# Side-chain swaps in a minibinder against a radical SAM core domain-containing protein

The target is a radical SAM core domain-containing protein from Pseudomonadota, possibly a single domain of it.

Target sequence: MSNLQLQVGGLTPMTTIDFPGELAAVIFCQGCPWFCRYCHNGHLLSRSGDDLIEWASVIDFLEQRQGLLDAVVFSGGEPTLQRNLKAAIQQVRAMGFKIGLHSAGAYPERLAELLPLLDWVGLDIKAMPGDYDTLTGVSGSGEKAWKSLQLLVSSGVAYEIRTTVHPELLTPAVLKQLDSRLQETGVVNHQLQKCNTGHCLDATLTA

Starting binder sequence: GEEERKERRRKRIRMIISVLRELLDLLDKGLDMLARFGKTYVFVPLPQFKNEEEAENFRRVVRRKIARLQEELKKL

None of these binders has been made or assayed; all structures and binding effects are predictions.

## 1. Mutant L20M/K50N

With L20M/K50N, the predicted association of the binder with the target seems to deteriorate relative to the starting design, which serves as the reference. Binder L20, in helix 1, rests against target L68, whereas loop residue K50 has no stable partner on the target. The mutant cannot be placed reliably, so its contacts are unknown. Flexible methionine may match the target leucine less well, although the swaps cannot be judged separately. Neither is kept.

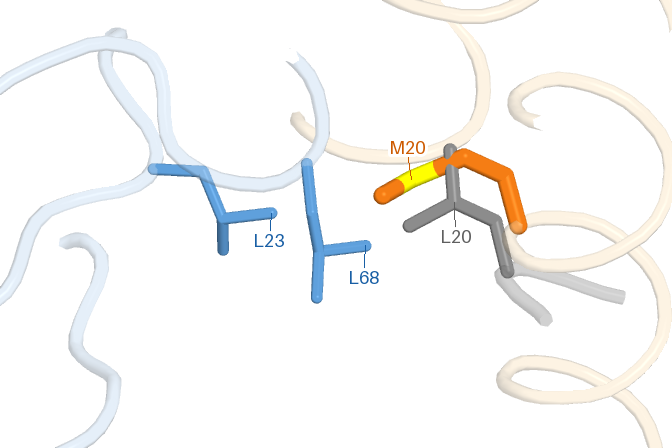
L20M beside target L23 and L68, with the old side chain in gray, the new one in orange and target residues in blue. Only one of the repeated predictions is pictured each time, with dashes for its possible hydrogen bonds; the discussion ignores those that don't recur across predictions.

## 2. Mutant I16V/R68P

With I16V/R68P, predicted binding weakens sharply. In the reference, I16 of helix 1 lies against target G67, and R68 of helix 2 forms a salt bridge with target D70. No dependable complex emerges for the mutant. Valine only trims a hydrophobic side chain, whereas proline removes a positive charge and tends to break helices, which makes R68P the likelier cause. The reference is unchanged.

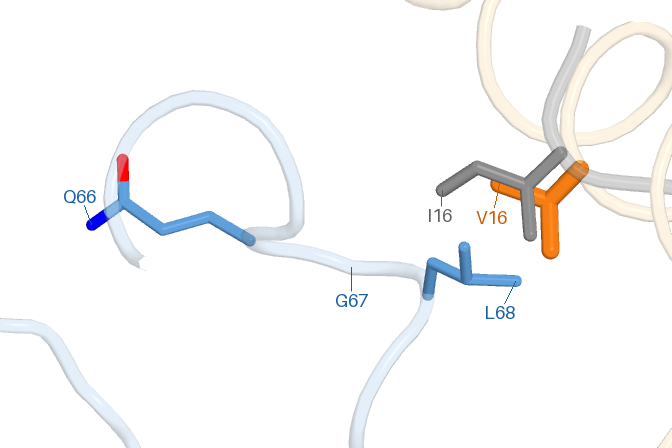
I16V near target Q66, G67 and L68.

## 3. Mutant E54W/V61Y

E54W/V61Y in the binder is expected to lower affinity for the target greatly. Both positions lie in helix 2, where E54 contacts target I17 and V61 fits against target T16, G21 and E22. The mutant's position on the target is uncertain. Large aromatic rings may crowd these target loop residues and hold the helix away, though either swap could be responsible. Both are dropped.

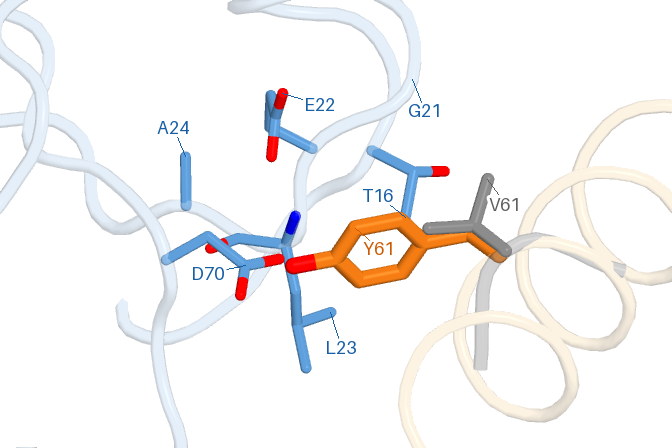
V61Y, with the mutant laid onto the reference pose, among target T16, G21, E22, L23, A24 and D70.

## 4. Mutant F43Y/L46M

With F43Y/L46M, the modelled association with the target seems to improve. Binder residue 43, in strand 2, keeps its backbone hydrogen bond to target R65, and loop residue 46 makes no lasting contact as either leucine or methionine. Elsewhere, binder V19 gains contact with target L68 and binder F37 with target Q64, while binder V42 loses Q64. This suggests a small resettling of the interface, which cannot be assigned to either swap. The mutant becomes the reference.

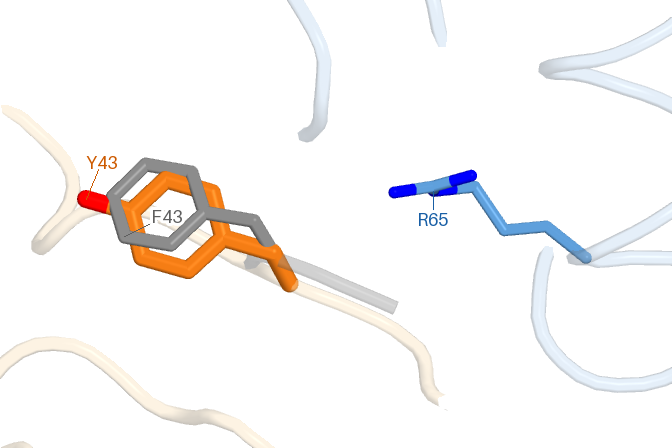
F43Y next to target R65.

## 5. Mutant L23Q/F58W

With L23Q/F58W, computed binding becomes much weaker. Binder L23, in helix 1, only grazes target M14, but F58 in helix 2 nestles among target M14, T15, T16 and L23. The mutant has no well-defined binding mode. Tryptophan may be too large for the space that phenylalanine fills, and glutamine brings a polar amide close to a hydrophobic target side chain. Neither swap is carried forward.

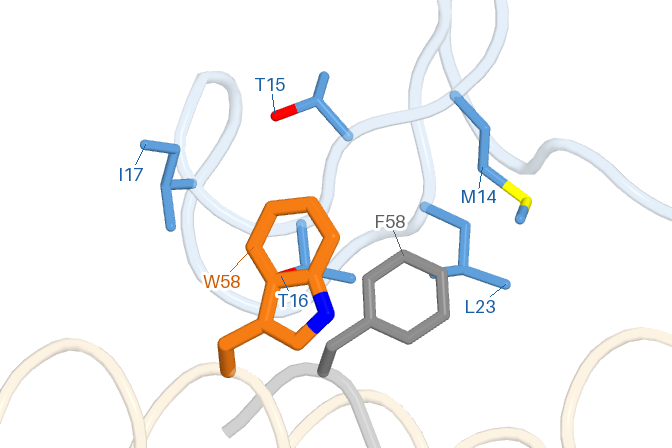
F58W among target M14, T15, T16, I17 and L23.

## 6. Mutant T40L

T40L in the binder is expected to lower affinity for the target. This strand 2 position contacts target Q64 as either threonine or leucine, but the mutant loses the contact between binder F58 and target T15. Because β-branched threonine suits strands, its replacement may shift how the binder sits. A more hydrophobic side chain offers no apparent advantage beside the polar glutamine, and T40 stays.

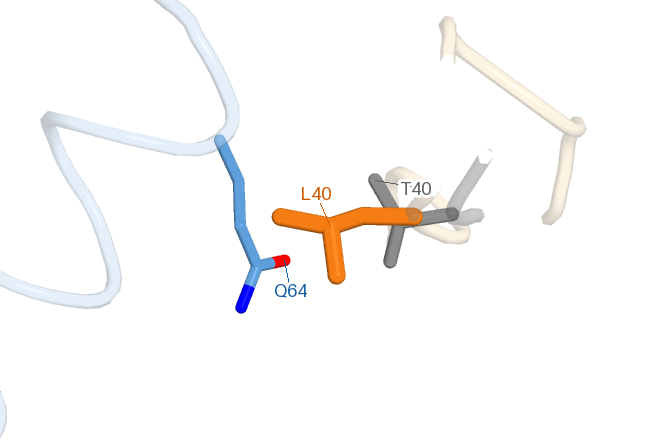
T40L beside target Q64.

## 7. Mutant K65Y

With K65Y, the predicted association seems to deteriorate severely. Binder K65, in helix 2, lies along target L68 and D70, donates a hydrogen bond to the backbone of target G67 and forms a salt bridge with D70. The tyrosine's contacts cannot be established because the complex is poorly defined. The site probably needs lysine's slender chain and charged tip, and a rigid, neutral ring supplies neither. K65 is retained.

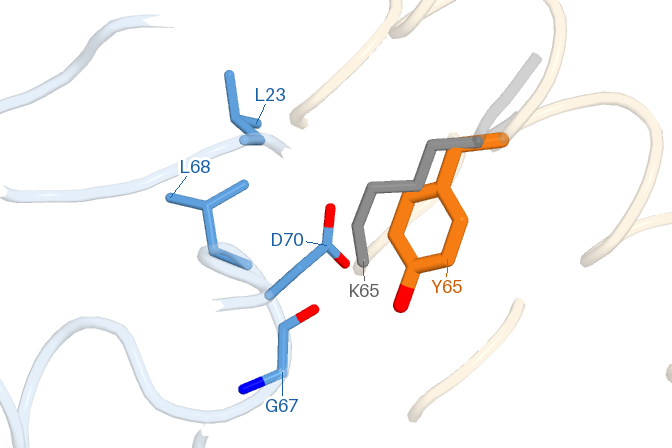
K65Y, with the mutant laid onto the reference pose, near target L23, G67, L68 and D70.

## 8. Mutant I16V/L20F

With I16V/L20F, modelled binding weakens greatly. The two positions sit one turn apart on helix 1, with I16 against target G67 and L68, and L20 also against L68. The mutant yields no trustworthy placement. A phenyl ring may overfill the space beside target L68, although this pair alone cannot exclude a contribution from the shorter valine. The reference stands.

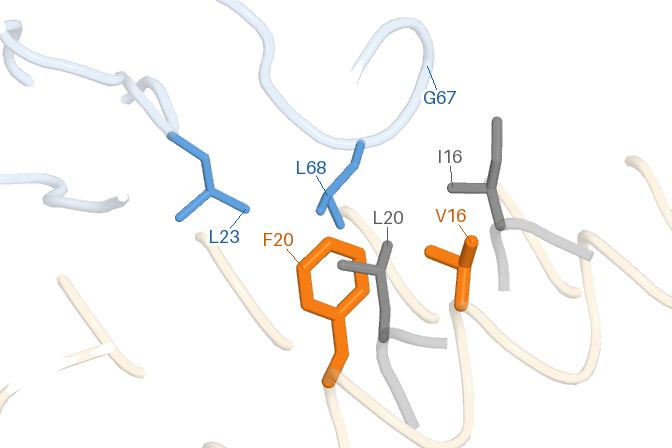
L20F and I16V facing target L23, G67 and L68.

## 9. Mutant L23F/F37A

L23F/F37A in the binder is expected to reduce affinity for the target steeply. In the reference, binder L23 lightly brushes target M14, and F37 of strand 1 leans on target Q64. How the mutant meets the target is unresolved. Added bulk on helix 1 could disturb local packing, while alanine could leave a gap beside strand 1 and is a poor strand former. Both swaps are set aside.

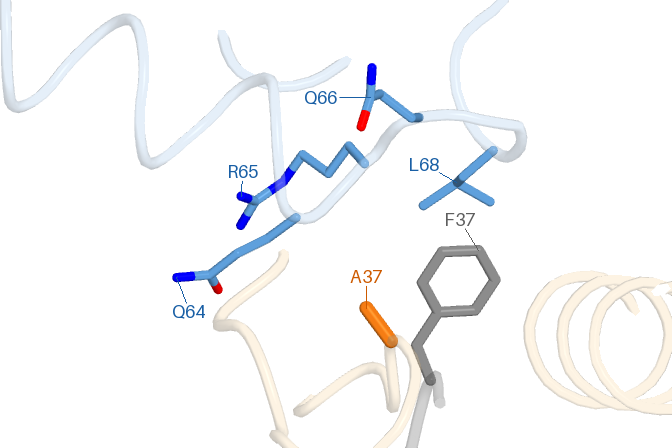
F37A near target Q64, R65, Q66 and L68.

## 10. Mutant L27V/F37L

With L27V/F37L, the computed association with the target seems to improve. Binder residue 27, in helix 1, has no persistent target contact before or after. In strand 1, L37 only skims target Q64 and L68, where F37 rests firmly on Q64. Binder L23 and P47 now settle against target M14, while binder V19 loses target L68 and binder F58 loses target T15 and L23. The smaller hydrophobic side chains may together let the binder close around M14. This mutant is the new reference.

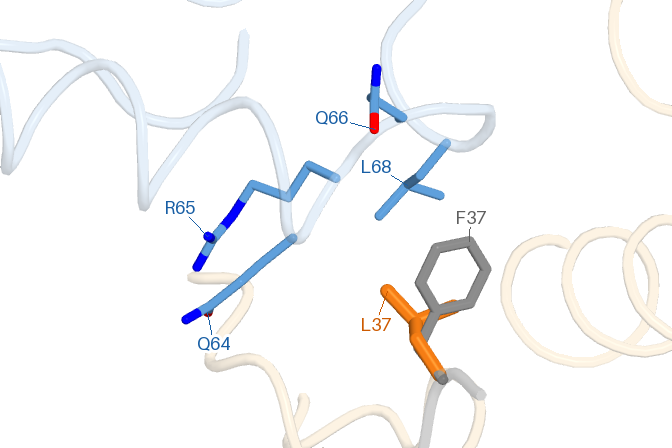
F37L near target Q64, R65, Q66 and L68.

## 11. Mutant R14K

With R14K, predicted binding weakens. Neither arginine nor lysine at this helix 1 position engages the target consistently, and the charge is conserved. Binder P47 loses its contact with target M14, while binder F58 recovers target L23. An indirect effect through the binder's fold is possible, but the contacts do not clearly explain the result. R14 is kept.

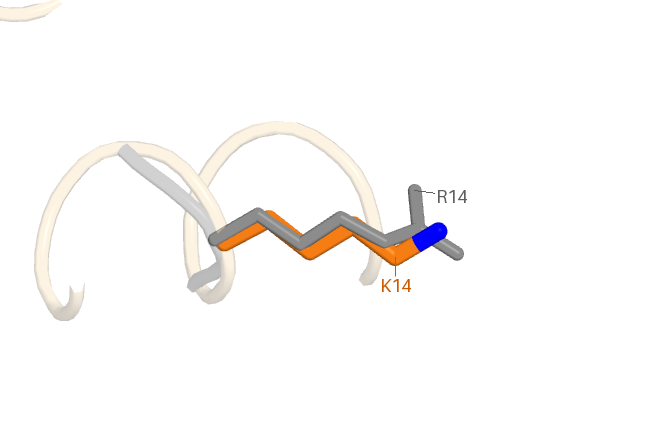
R14K, with no target residue near enough to be drawn.

## 12. Mutant L20R/N57E

L20R/N57E in the binder is expected to lower affinity for the target drastically. Binder L20 makes a hydrophobic contact with target L68, and N57 of helix 2 lies just within reach of target T16 and I17. No reliable arrangement is found for the mutant. Arginine would put a long, charged side chain against a leucine, which is probably costly, and glutamate at 57 may add to the penalty. Neither swap is adopted.

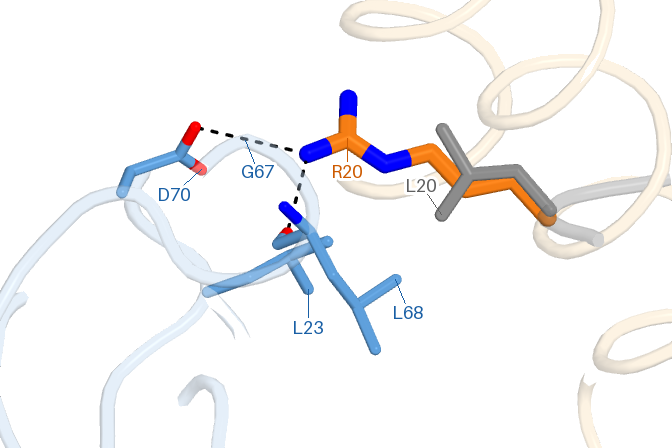
L20R near target L23, G67, L68 and D70.

## 13. Mutant V61H/K65R

With V61H/K65R, the modelled association seems to deteriorate sharply. On adjacent turns of helix 2, V61 sits against target T16, G21 and E22, while K65 bonds to the target G67 backbone and pairs with D70. The mutant complex is too uncertain to show new contacts. Histidine is larger and more polar than valine, and arginine, though still positive, has a broader tip that may not fit where lysine does. Either could account for the loss, and both are discarded.

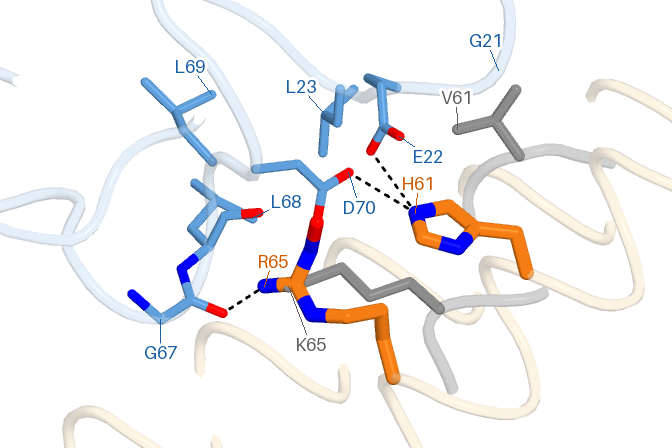
K65R and V61H opposite target G21, E22, L23, G67, L68 and D70.

## 14. Mutant M33V

With M33V, computed binding improves. Binder residue 33, in strand 1, makes no sustained contact with the target in either form, yet binder V19 regains its contact with target L68. Valine favors strand conformations and is less flexible than methionine, so it may steady the fold that presents helix 1 to the target. The mutant takes over as the reference.

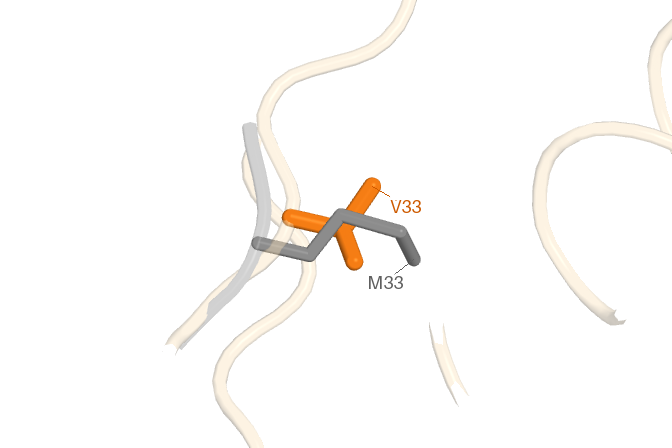
M33V, with no target residue close enough to appear.

## 15. Mutant I16V

I16V in the binder is expected to leave affinity for the target intact. Valine reaches target G67 and L68 just as isoleucine does, so the extra carbon appears dispensable. This points to R68P and L20F as the main liabilities in mutants 2 and 8, although those are built on earlier references. With no clear gain, the reference keeps I16.

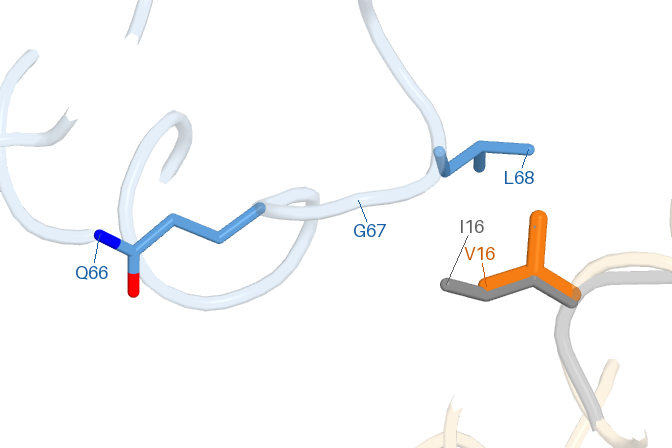
I16V alongside target Q66, G67 and L68.

## 16. Mutant V42L

With V42L, the predicted association with the target seems to hold. In the current reference, V42 of strand 2 contacts target Q64 and R65, and leucine does the same. These long, flexible target side chains can plausibly accommodate a slightly larger aliphatic neighbor without gaining anything from it. V42 remains in place.

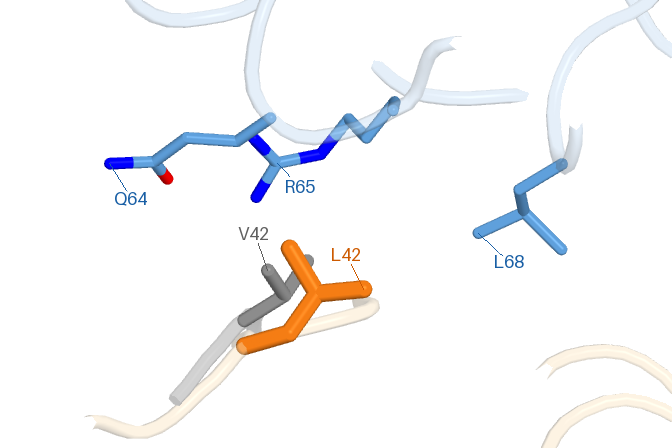
V42L beside target Q64, R65 and L68.

## 17. Mutant I16V/D32G

With I16V/D32G, modelled binding holds steady. Binder V16 again preserves the contacts with target G67 and L68, and loop residue 32 has no regular target partner as aspartate or glycine. Binder V19 loses contact with target L68 at no evident cost, which suggests that this contact alone does not explain the benefit of M33V. The reference is not replaced.

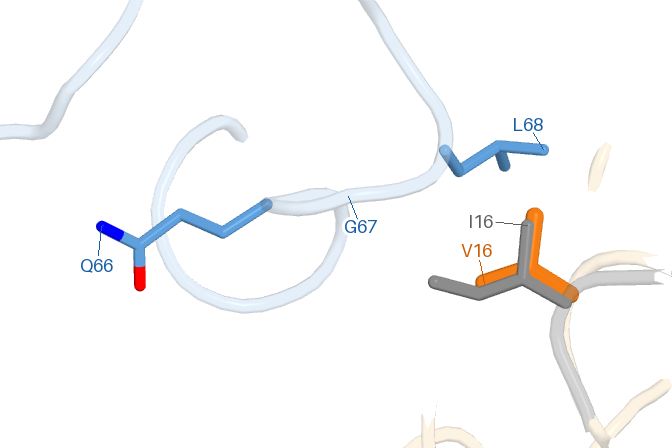
I16V with target Q66, G67 and L68.

## 18. Mutant R12A/V42T

R12A/V42T in the binder is expected to lower affinity for the target greatly. In the reference, R12 of helix 1 donates a hydrogen bond to the backbone of target Q66, and V42 lies against target Q64 and R65. The mutant adopts a different pose, with A12 against target R65 and T42 against target P13. Losing the arginine's hydrogen bond, adding a hydroxyl to strand 2, or both may allow this shift. Neither swap is kept.

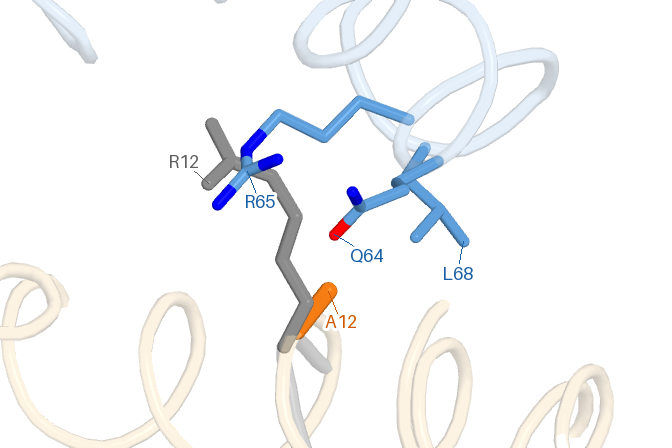
R12A, with the reference binder laid onto the new pose, near target Q64, R65 and L68.

## Final design and target preferences

The best design is mutant 14, which carries L27V/M33V/F37L/F43Y/L46M relative to the start. Its predicted binding is far better than that of the starting design, and its interface is modelled with confidence.

Final binder sequence: GEEERKERRRKRIRMIISVLRELLDLVDKGLDVLARLGKTYVYVPMPQFKNEEEAENFRRVVRRKIARLQEELKKL

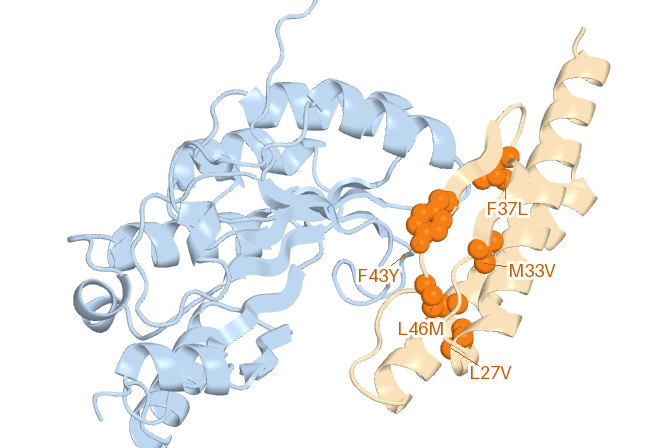
The whole final complex, with the target in pale blue, the binder in pale orange and side chains that differ from the start as orange spheres.

The predictions favor a binder that covers target G67 and L68 with medium-sized aliphatic side chains from helix 1: isoleucine or valine at 16, valine at 19 and leucine at 20. Target M14 is a second hydrophobic focus, met by binder L23, V44, P47 and F58, with binder P45 against target P13. A compact valine at binder position 61 suits target T16, G21 and E22, and either valine or leucine at 42 suits target Q64 and R65.

The favored polar contacts center on target D70 and on the target's backbone. Binder K65 and R68 supply positive charges to D70, with the clearest evidence for lysine at 65. Binder R12, R64 and K65 hydrogen-bond to the backbones of target Q66, G21 and G67, respectively. Binder N57 bonds to target T16, and Y43 makes a backbone hydrogen bond to target R65.

The predictions argue against tyrosine at binder position 65, leucine at 40 and lysine at 14. They also disfavor larger rings at 58, aromatics at 61, replacement of L20 or L23, proline at 68 and R12A/V42T, although this evidence comes from paired swaps. Every predicted gain comes from a mutant with conservative, largely hydrophobic swaps at the edge of the interface or away from it, and with the central side chains left as they are.